# A minibinder for 1-phosphofructokinase

The target is a 1-phosphofructokinase from Gammaproteobacteria, an enzyme that phosphorylates fructose 1-phosphate. The sequence used here may represent only one domain.

Target sequence: MSRRVATITLNPAYDLVGFCPEIERGEVNLVKTTGLHAAGKGINVARVLKDLGIDVTVGGFLGKDNQDGFQQLFSELGIANRFQVVQGRTRINVKLTEKDGEVTDFNFSGFDVTLQTGNALLTTP

Starting minibinder, 85 residues: LSPLYVFFFRGTIIIARAPPGIRIEGFDPDDGSITYRASGDEPPFPPPDSDPEPAARALDALAEMSRNPEARETLRELARELRRR

Modelled complex:
């Protein structure tokens, strides 16, 4: 008995992770990049289900301007990619770790999900 | 925190998260088209009225199939979230 699963992530993100020993407001802060990850709980679930041998498809929206990280990830994992590419960029969550282990997040916006009009049924009260 | 949706569509289990105010109603796994409702700036649509238990049981079954402990726990966490409404 085959099972098909699809995960949908309407507003995915990149996590840009770095180390900055001590963040100083108002100054130039040099950061050592420790990772750039295509992120999202739906992506993580898809990876898990693919490892189970389940027929998995991923979908949602990706920003045109920075889509390559997700496209490469799906290709490497052999996951069927049905993301729709939209104008703009996928949001970036910056996560900075300081020497004491404290994590500070700076979340940069991306495309606006509510403006996407593909195969959507829109209702206005 | 984005609402979790788990539903069945055209022989596929759909697991989705969407921003508040958006309710996902369908997804075509062959071409990626998404059917959803949005209400602009007004209060979000409520979660689907369906009983969550059939979908939660499907997630538990997938977890039991997994030989990976992290995978099992991830699927069981989703099932618990779904049962909480």
């Amino acid at each position: 008995m085959s099972r098909r699963v699809a995960t949908i992530t309407l507003n995915p993100a990149y996590d840009l992770v770095g180390f900055c020993p001590e963040i100083e407001r108002g100054e130039v802060n040099l950061v050592k990049t420790t990772g750039l990850h295509a992120a999202g709980k739906g992506i993580n679930v898809a990876r898990v289900l693919k490892d189970l041998g389940i027929d998995v498809t991923v979908g949602g929206f990706l920003g045109k301007d920075n889509q390559d990280g997700f496209q490469q990830l799906f290709s490497e994992l052999g996951i069927a990619n049905r993301f729709q590419v939209v104008q703009g960029r996928t949001r970036i969550n910056v996560k900075l770790t300081e020497k004491d282990g404290e994590v500070t997040d700076f979340n940069f916006s991306g495309f606006d999900v509510t403006l996407q009009t593909g195969n959507a049924l829109l209702t206005t009260p | 925190l984005s609402p979790l949706y788990v539903f069945f569509f055209r022989g596929t289990i759909i697991i989705a998260r969407a921003p508040p105010g958006i309710r996902i109603e369908g997804f075509d796994p062959d071409d990626g088209s998404i059917t959803y409702r949005a209400s602009g700036d007004e209060p979000p649509f409520p979660p689907p009225d369906s009983d969550p238990e059939p979908a939660a049981r499907a997630l538990d079954a997938l977890a039991e199939m997994s030989r990976n402990p992290e995978a099992r726990e991830t699927l069981r966490e989703l099932a618990r979230e779904l049962r909480r409404r």

The site centers on a target strand running from Arg4 to Thr9, followed by Leu10 in a loop. A target helix presents Val45, Val48 and Leu49, while neighboring strands and loops contribute Thr57, Gly60, Arg82, Gln84 and Val113. The starting binder pairs its second strand with the central target strand through backbone hydrogen bonds from Ile13, Ile15 and Arg17. Its third and fourth strands cover target Ile8 and Leu10, and its two helices meet the target helix.

All structures and binding outcomes here are computational predictions, with no experimental measurement behind them. Each candidate is made from, and compared with, the best design so far, called the incumbent.

1. The first candidate changes binder Ala16 to Ile, Arg37 to Leu and Ala61 to Glu, and is predicted to bind far worse than the starting design. Ala16, in the second strand, rests against target Ile8, whereas Arg37 in the fourth strand only grazes target Thr123 and Ala61 in the first helix has no lasting contact. The candidate cannot be placed reliably on the target, so its new contacts are unknown. Crowding at position 16 is plausible, but the changes cannot be judged separately, and none is kept.

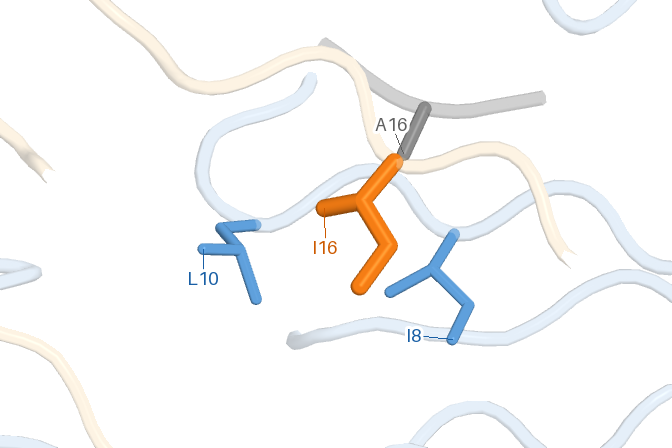
Binder Ala16 to Ile near target Ile8 and Leu10, with the old side chain in gray, the new one in orange and target residues in blue. In every panel, a dashed line is a polar contact in that particular model; a bond that most other predictions lack is treated as absent in the text.

2. Phe8 to Glu, in the binder's first strand, is predicted to stabilize the complex. The phenylalanine has no consistent partner on the target, while the glutamate forms a salt bridge with target Arg3, and this pairing of opposite charges probably explains the gain. Binder Ile13 also shifts its contact from target Val5 to Arg3, binder Leu75 reaches target Val48, and binder Ile14 eases away from target Ile8. This candidate becomes the incumbent, carrying Glu8 forward.

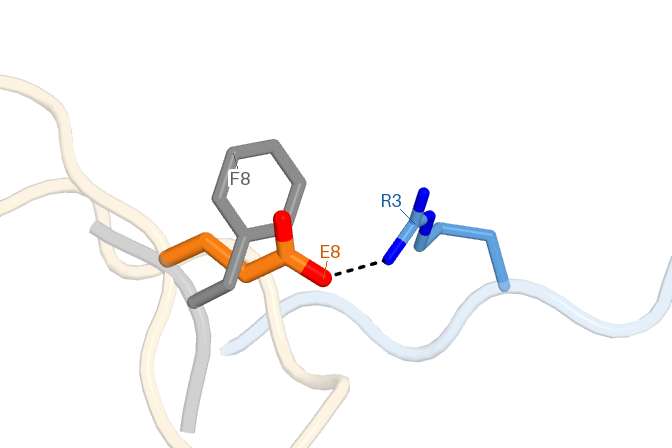
Binder Phe8 to Glu, shown with target Arg3.

3. With Ile14 to Phe, Ile24 to Tyr and Ile34 to Tyr, in its second, third and fourth strands, the binder underperforms badly in silico. In the incumbent, Ile14 skims target Ala6 and Ile8, Ile24 lies against target Ile8 and Leu10, and Ile34 meets target Leu10 and Gly60. No dependable bound arrangement emerges for the candidate. The aromatic rings may be too bulky for this closely fitted nonpolar patch, though no single one can be blamed.

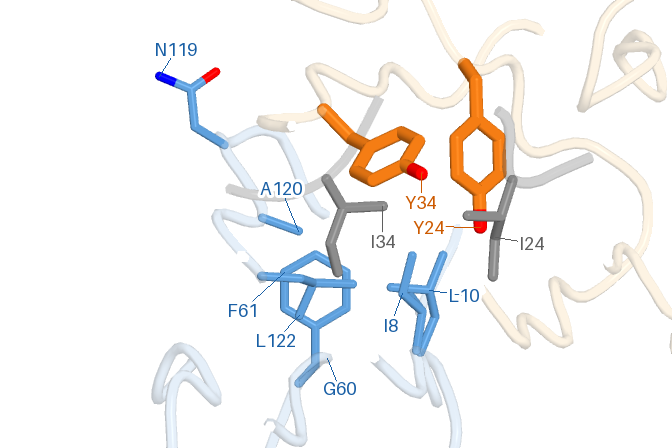
Binder Ile34 to Tyr and Ile24 to Tyr among target Ile8, Leu10, Gly60 and Phe61.

4. Changing Ile15 to Val in the second strand gives a binder that is predicted to bind worse. Valine preserves the backbone hydrogen bonds to target Ala6 and Ile8 and still touches Thr7, but loses the isoleucine's contact with target Val5. Both side chains are beta-branched and suit a strand, so the likely cost is the valine's shorter reach. Binder Tyr36 gains a contact with target Phe61, apparently without making up the difference.

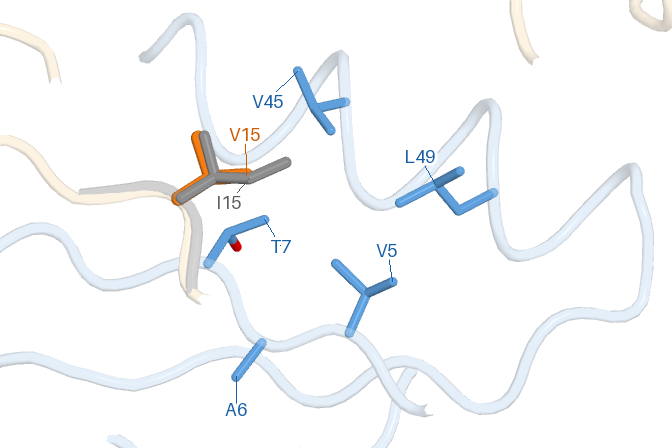
Binder Ile15 to Val beside target Val5, Ala6, Thr7, Val45 and Leu49.

5. This candidate combines Pro29 to Tyr in a loop, Ile34 to Val in the fourth strand and Thr74 to Ile in the second helix, and it underperforms the incumbent in silico. Pro29 touches target Arg4 and Thr57 and makes a backbone hydrogen bond to target Arg82, none of which the tyrosine retains. Val34 gives up target Leu10 and Gly60, and its backbone pairing moves from target Asn119 and Leu121 to Ala120. Ile74 leaves target Val48 and only brushes Asn44 and Val45. The binder's Glu8 salt bridge also disappears, so the losses are too scattered to assign to one change.

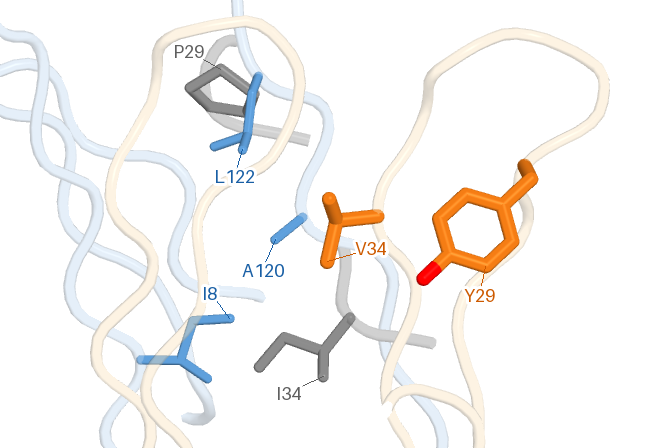
Binder Ile34 to Val and Pro29 to Tyr with target Ile8, Ala120 and Leu122, the old binder superimposed on the new pose.

6. Together, Ile13 to Tyr, Pro19 to Leu and Glu81 to Trp are predicted to destabilize the complex greatly. Binder Ile13 normally contacts target Arg3 and pairs through its backbone with Arg4 and Ala6. Pro19, in a binder loop, sits against target Leu10 and Val113, while Glu81 in the second helix has no regular partner. The modelled placement is too uncertain to interpret, but disturbing both ends of the paired strand is a reasonable explanation.

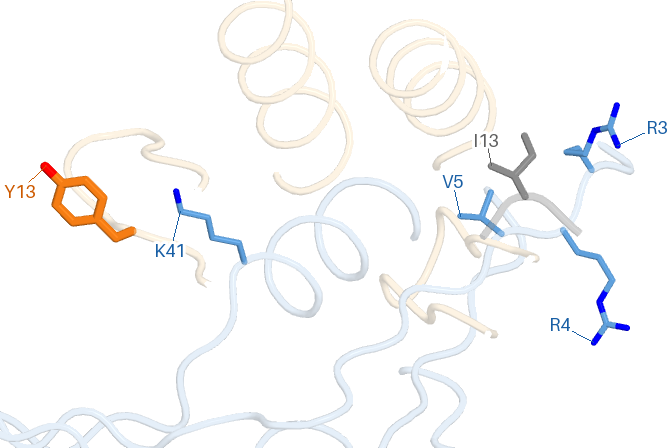
Binder Ile13 to Tyr, overlaid on the incumbent's pose, with target Arg3, Arg4, Val5 and Lys41.

7. The candidate carrying Tyr36 to Phe, in the fourth strand, is predicted to bind worse. The tyrosine hydrogen-bonds to the backbone of target Gln116, touches Ala120 and pairs backbone to backbone with Leu121. Phenylalanine loses these interactions and settles against target Leu10 and Phe61. Because the two residues differ only by a hydroxyl, that group probably anchors this part of the binder to the target loop.

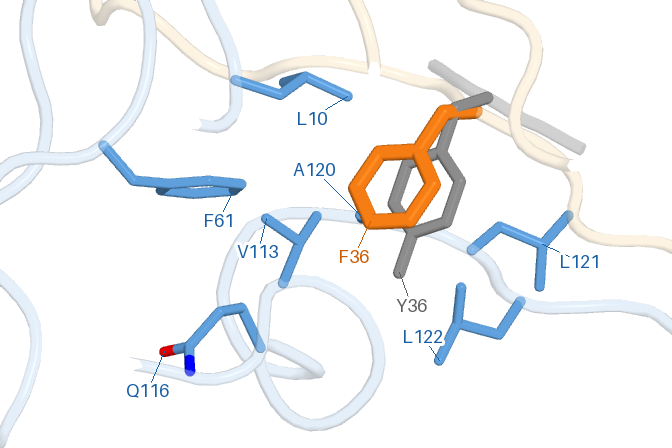
Binder Tyr36 to Phe among target Leu10, Phe61, Gln116, Ala120 and Leu121.

8. Ile15 to Ser makes the binder underperform by a wide margin in silico. The isoleucine lies against target Val5 and Thr7 in the middle of the strand pairing, and with serine no trustworthy complex is obtained. Serine is small, polar and less inclined to form strands. Its larger penalty compared with valine suggests that nonpolar bulk here supports the pairing.

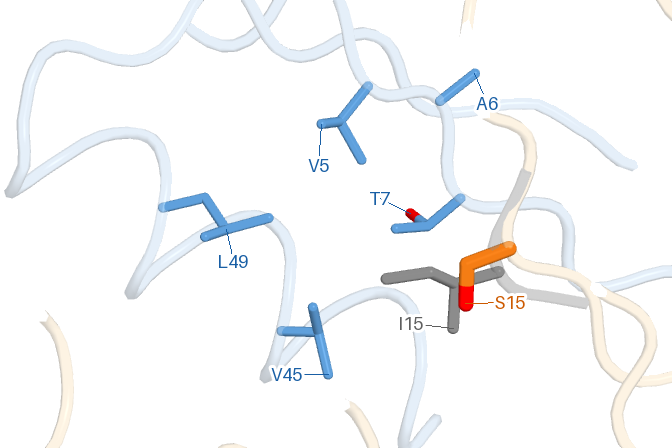
Binder Ile15 to Ser, shown with target Val5, Ala6, Thr7, Val45 and Leu49.

9. A candidate with Ile13 to Arg, Ile22 to Pro and Glu70 to Arg is predicted to bind far worse. In the incumbent, Ile13 touches target Arg3, Ile22 in the third strand touches target Val113, and Glu70 in the second helix forms a salt bridge with target Arg47. The candidate's position on the target is unresolved, and any of its changes could contribute. Both new arginines would sit near positive charges, and proline lacks the backbone hydrogen that strands use for pairing.

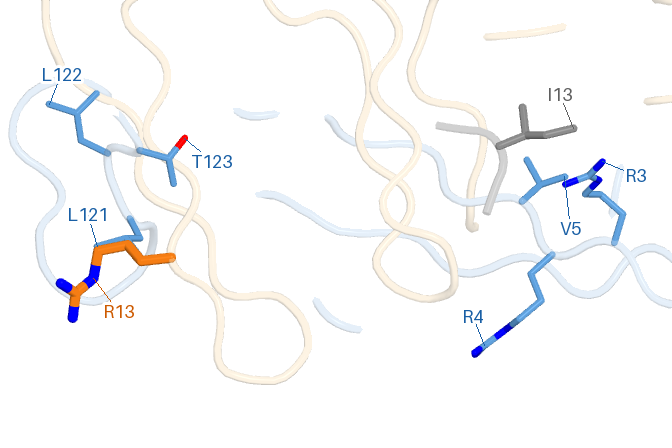
Binder Ile13 to Arg, overlaid on the incumbent's pose, with target Arg3, Arg4, Val5 and Leu121 through Thr123.

10. Ile15 to Leu is predicted to destabilize the complex. Like valine, leucine keeps the backbone bonds to target Ala6 and Ile8 and the contact with Thr7, yet loses Val5. Binder Leu75 also lets go of target Val48, while binder Tyr36 gains target Phe61. Leucine matches isoleucine in size but branches one carbon farther out, so shape seems to matter here as well as bulk.

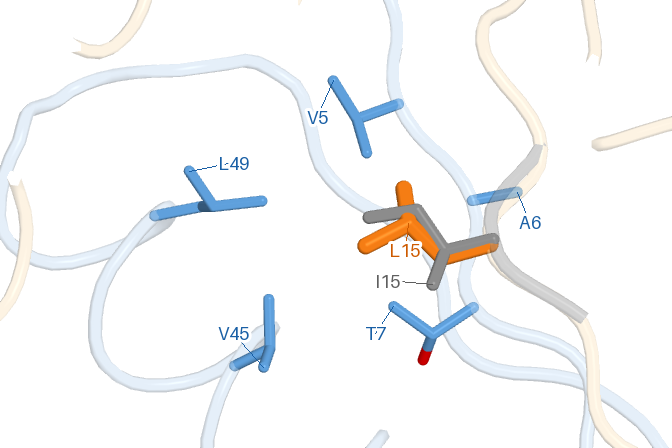
Binder Ile15 to Leu alongside target Val5, Ala6, Thr7, Val45 and Leu49.

11. Combining Ile15 to Glu, Pro29 to Leu and Thr74 to Ile yields a binder that severely underperforms in silico. The original residues contact target Val5 and Thr7, target Arg4, Thr57 and Arg82, and target Val48, respectively. What replaces those contacts is unclear, since the candidate has no well-defined binding mode. Burying a charge at position 15 would be costly and fits the serine result, although the other changes may add to the loss.

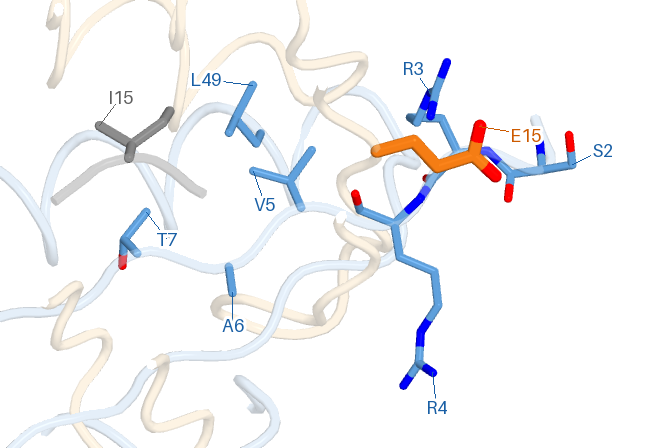
Binder Ile15 to Glu, overlaid on the incumbent's pose, with target Ser2 through Thr7 and Leu49.

12. After the changes Glu8 to Tyr, Ile34 to Thr and Leu78 to Val, the binder is predicted to bind worse. Tyr8 cannot form the salt bridge and only grazes target Arg3. The smaller, more polar Thr34 has just glancing contact with target Ile8, Leu10 and Asn119, and Val78, in the second helix, scarcely reaches the target Val45 that leucine rests on. Binder Gly32 also loses its hydrogen bond to target Gln84. Each change loosens a contact, so they may share the cost.

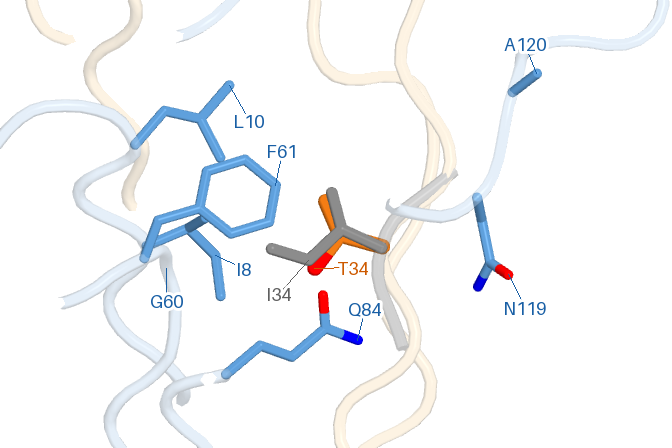
Binder Ile34 to Thr among target Ile8, Leu10, Gly60, Gln84 and Asn119.

13. With Gly32 to Trp in the fourth strand, the candidate underperforms in silico. The glycine's backbone hydrogen bond to target Gln84 gives way to tryptophan contacts with target Ala6, Thr57, Val58 and Arg82. Binder Ala16 and Ile34 gain target Ile8, but binder Ala18 and Pro19 lose target Leu10, and binder Thr12 loses target Ala6. The large ring seems to shift how the binder sits, a reminder that added contacts can come at the expense of existing ones.

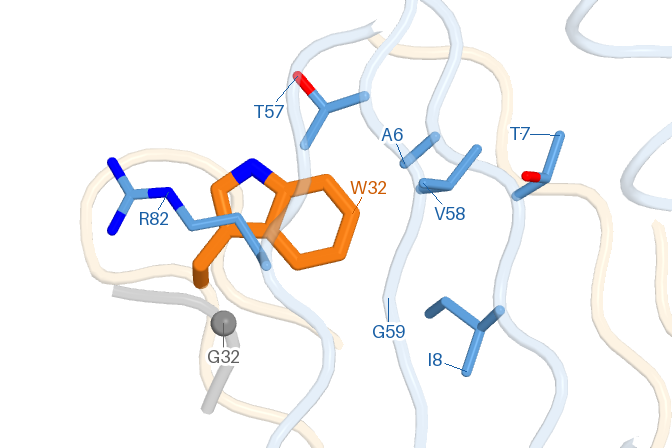
Binder Gly32 to Trp near target Ala6, Ile8, Thr57, Val58 and Arg82.

14. On its own, Ile13 to Arg is predicted to destabilize the complex severely. The isoleucine lies against target Arg3 and pairs with Arg4 and Ala6, whereas the arginine variant cannot be positioned with any certainty. Repulsion from target Arg3 and Arg4 is a likely cause, along with the loss of a strand-favoring side chain. This change alone could account for candidate 9, though that does not clear its companions there.

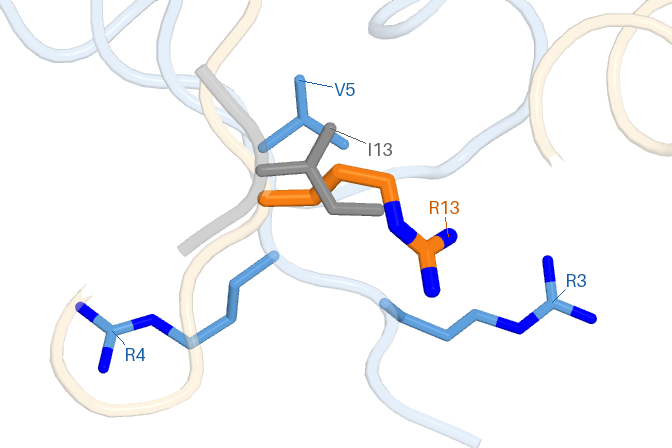
Binder Ile13 to Arg beside target Arg3, Arg4 and Val5.

15. This candidate changes Ala58 to Phe in the first helix, with Leu75 to Phe and Glu81 to Ile in the second, and it outperforms the incumbent by a wide margin in silico. Ala58 has no persistent contact, but Phe58 reaches target Met1, Arg3, Val5 and Ile54. Leu75 meets target Val48, and Phe75 extends that coverage to Val45 and Leu49. Position 81 has no stable target partner before or after. Binder Ile34 gains target Ile8 and binder Tyr36 gains target Phe61, while a salt bridge from binder Glu77 to target Lys41 is lost. The rings probably help by burying more nonpolar surface, but neither is tested alone. All three changes pass into the new incumbent.

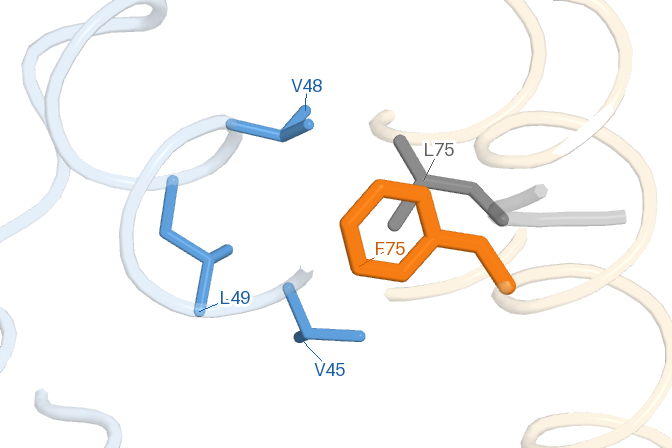
Binder Leu75 to Phe with target Val45, Val48 and Leu49, the old binder superimposed on the new pose.

16. Applied to that incumbent, Ile13 to Glu, Pro29 to Tyr and Ile34 to Val give a candidate predicted to bind far worse. The replaced residues hold the start of the target strand, target Arg82, and the patch of target Ile8, Leu10 and Gly60, respectively. No credible bound structure results. Glutamate might seem suited to the nearby target arginines, but it favors strands less than isoleucine does. Its effect cannot be separated from those of the other two changes, which also appear in candidate 5.

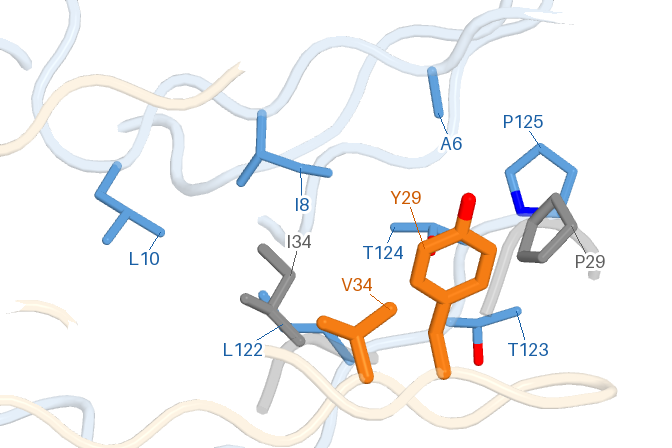
Binder Ile34 to Val and Pro29 to Tyr with target Ala6, Ile8, Leu10 and Leu122 through Pro125.

The best design overall is candidate 15, which is predicted to bind far better than the start and has a confidently modelled interface. It carries Phe8 to Glu, Ala58 to Phe, Leu75 to Phe and Glu81 to Ile.

Final sequence: LSPLYVFEFRGTIIIARAPPGIRIEGFDPDDGSITYRASGDEPPFPPPDSDPEPAARFLDALAEMSRNPEARETFRELARILRRR

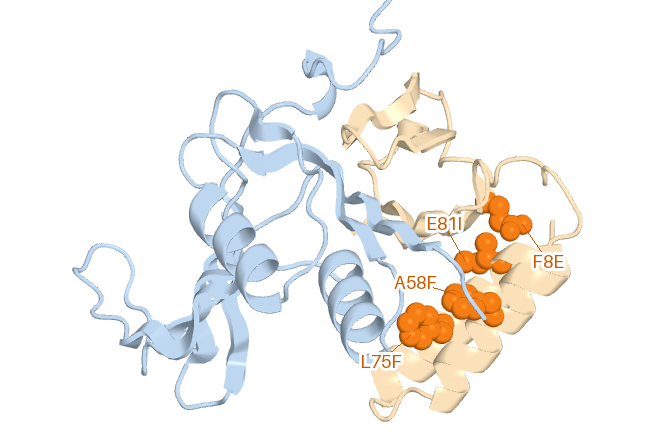
The whole final complex, with the target in pale blue, the binder in pale orange and side chains that differ from the start as orange spheres.

Against this target, the predictions favor a binder strand whose backbone pairs with target Arg4, Ala6, Ile8 and Leu10, with isoleucine at binder positions 13 and 15. Position 15 is selective enough that even valine and leucine fall short. Around target Ile8 and Leu10, they favor keeping binder Ala16, Pro19, Ile24 and Ile34, along with Pro29 near target Arg82, although that evidence comes from combined changes. Single changes support glycine at binder position 32 and a tyrosine at 36 that can hydrogen-bond to target Gln116.

Beyond this core, the predictions favor an acidic residue at binder position 8, facing target Arg3, and large nonpolar rings at positions 58 and 75, tested together, covering target Val5, Ile54, Val45, Val48 and Leu49. They argue against positive charge at binder position 13, small or polar residues at 15, and extra bulk where the binder's strands already fit closely against the target.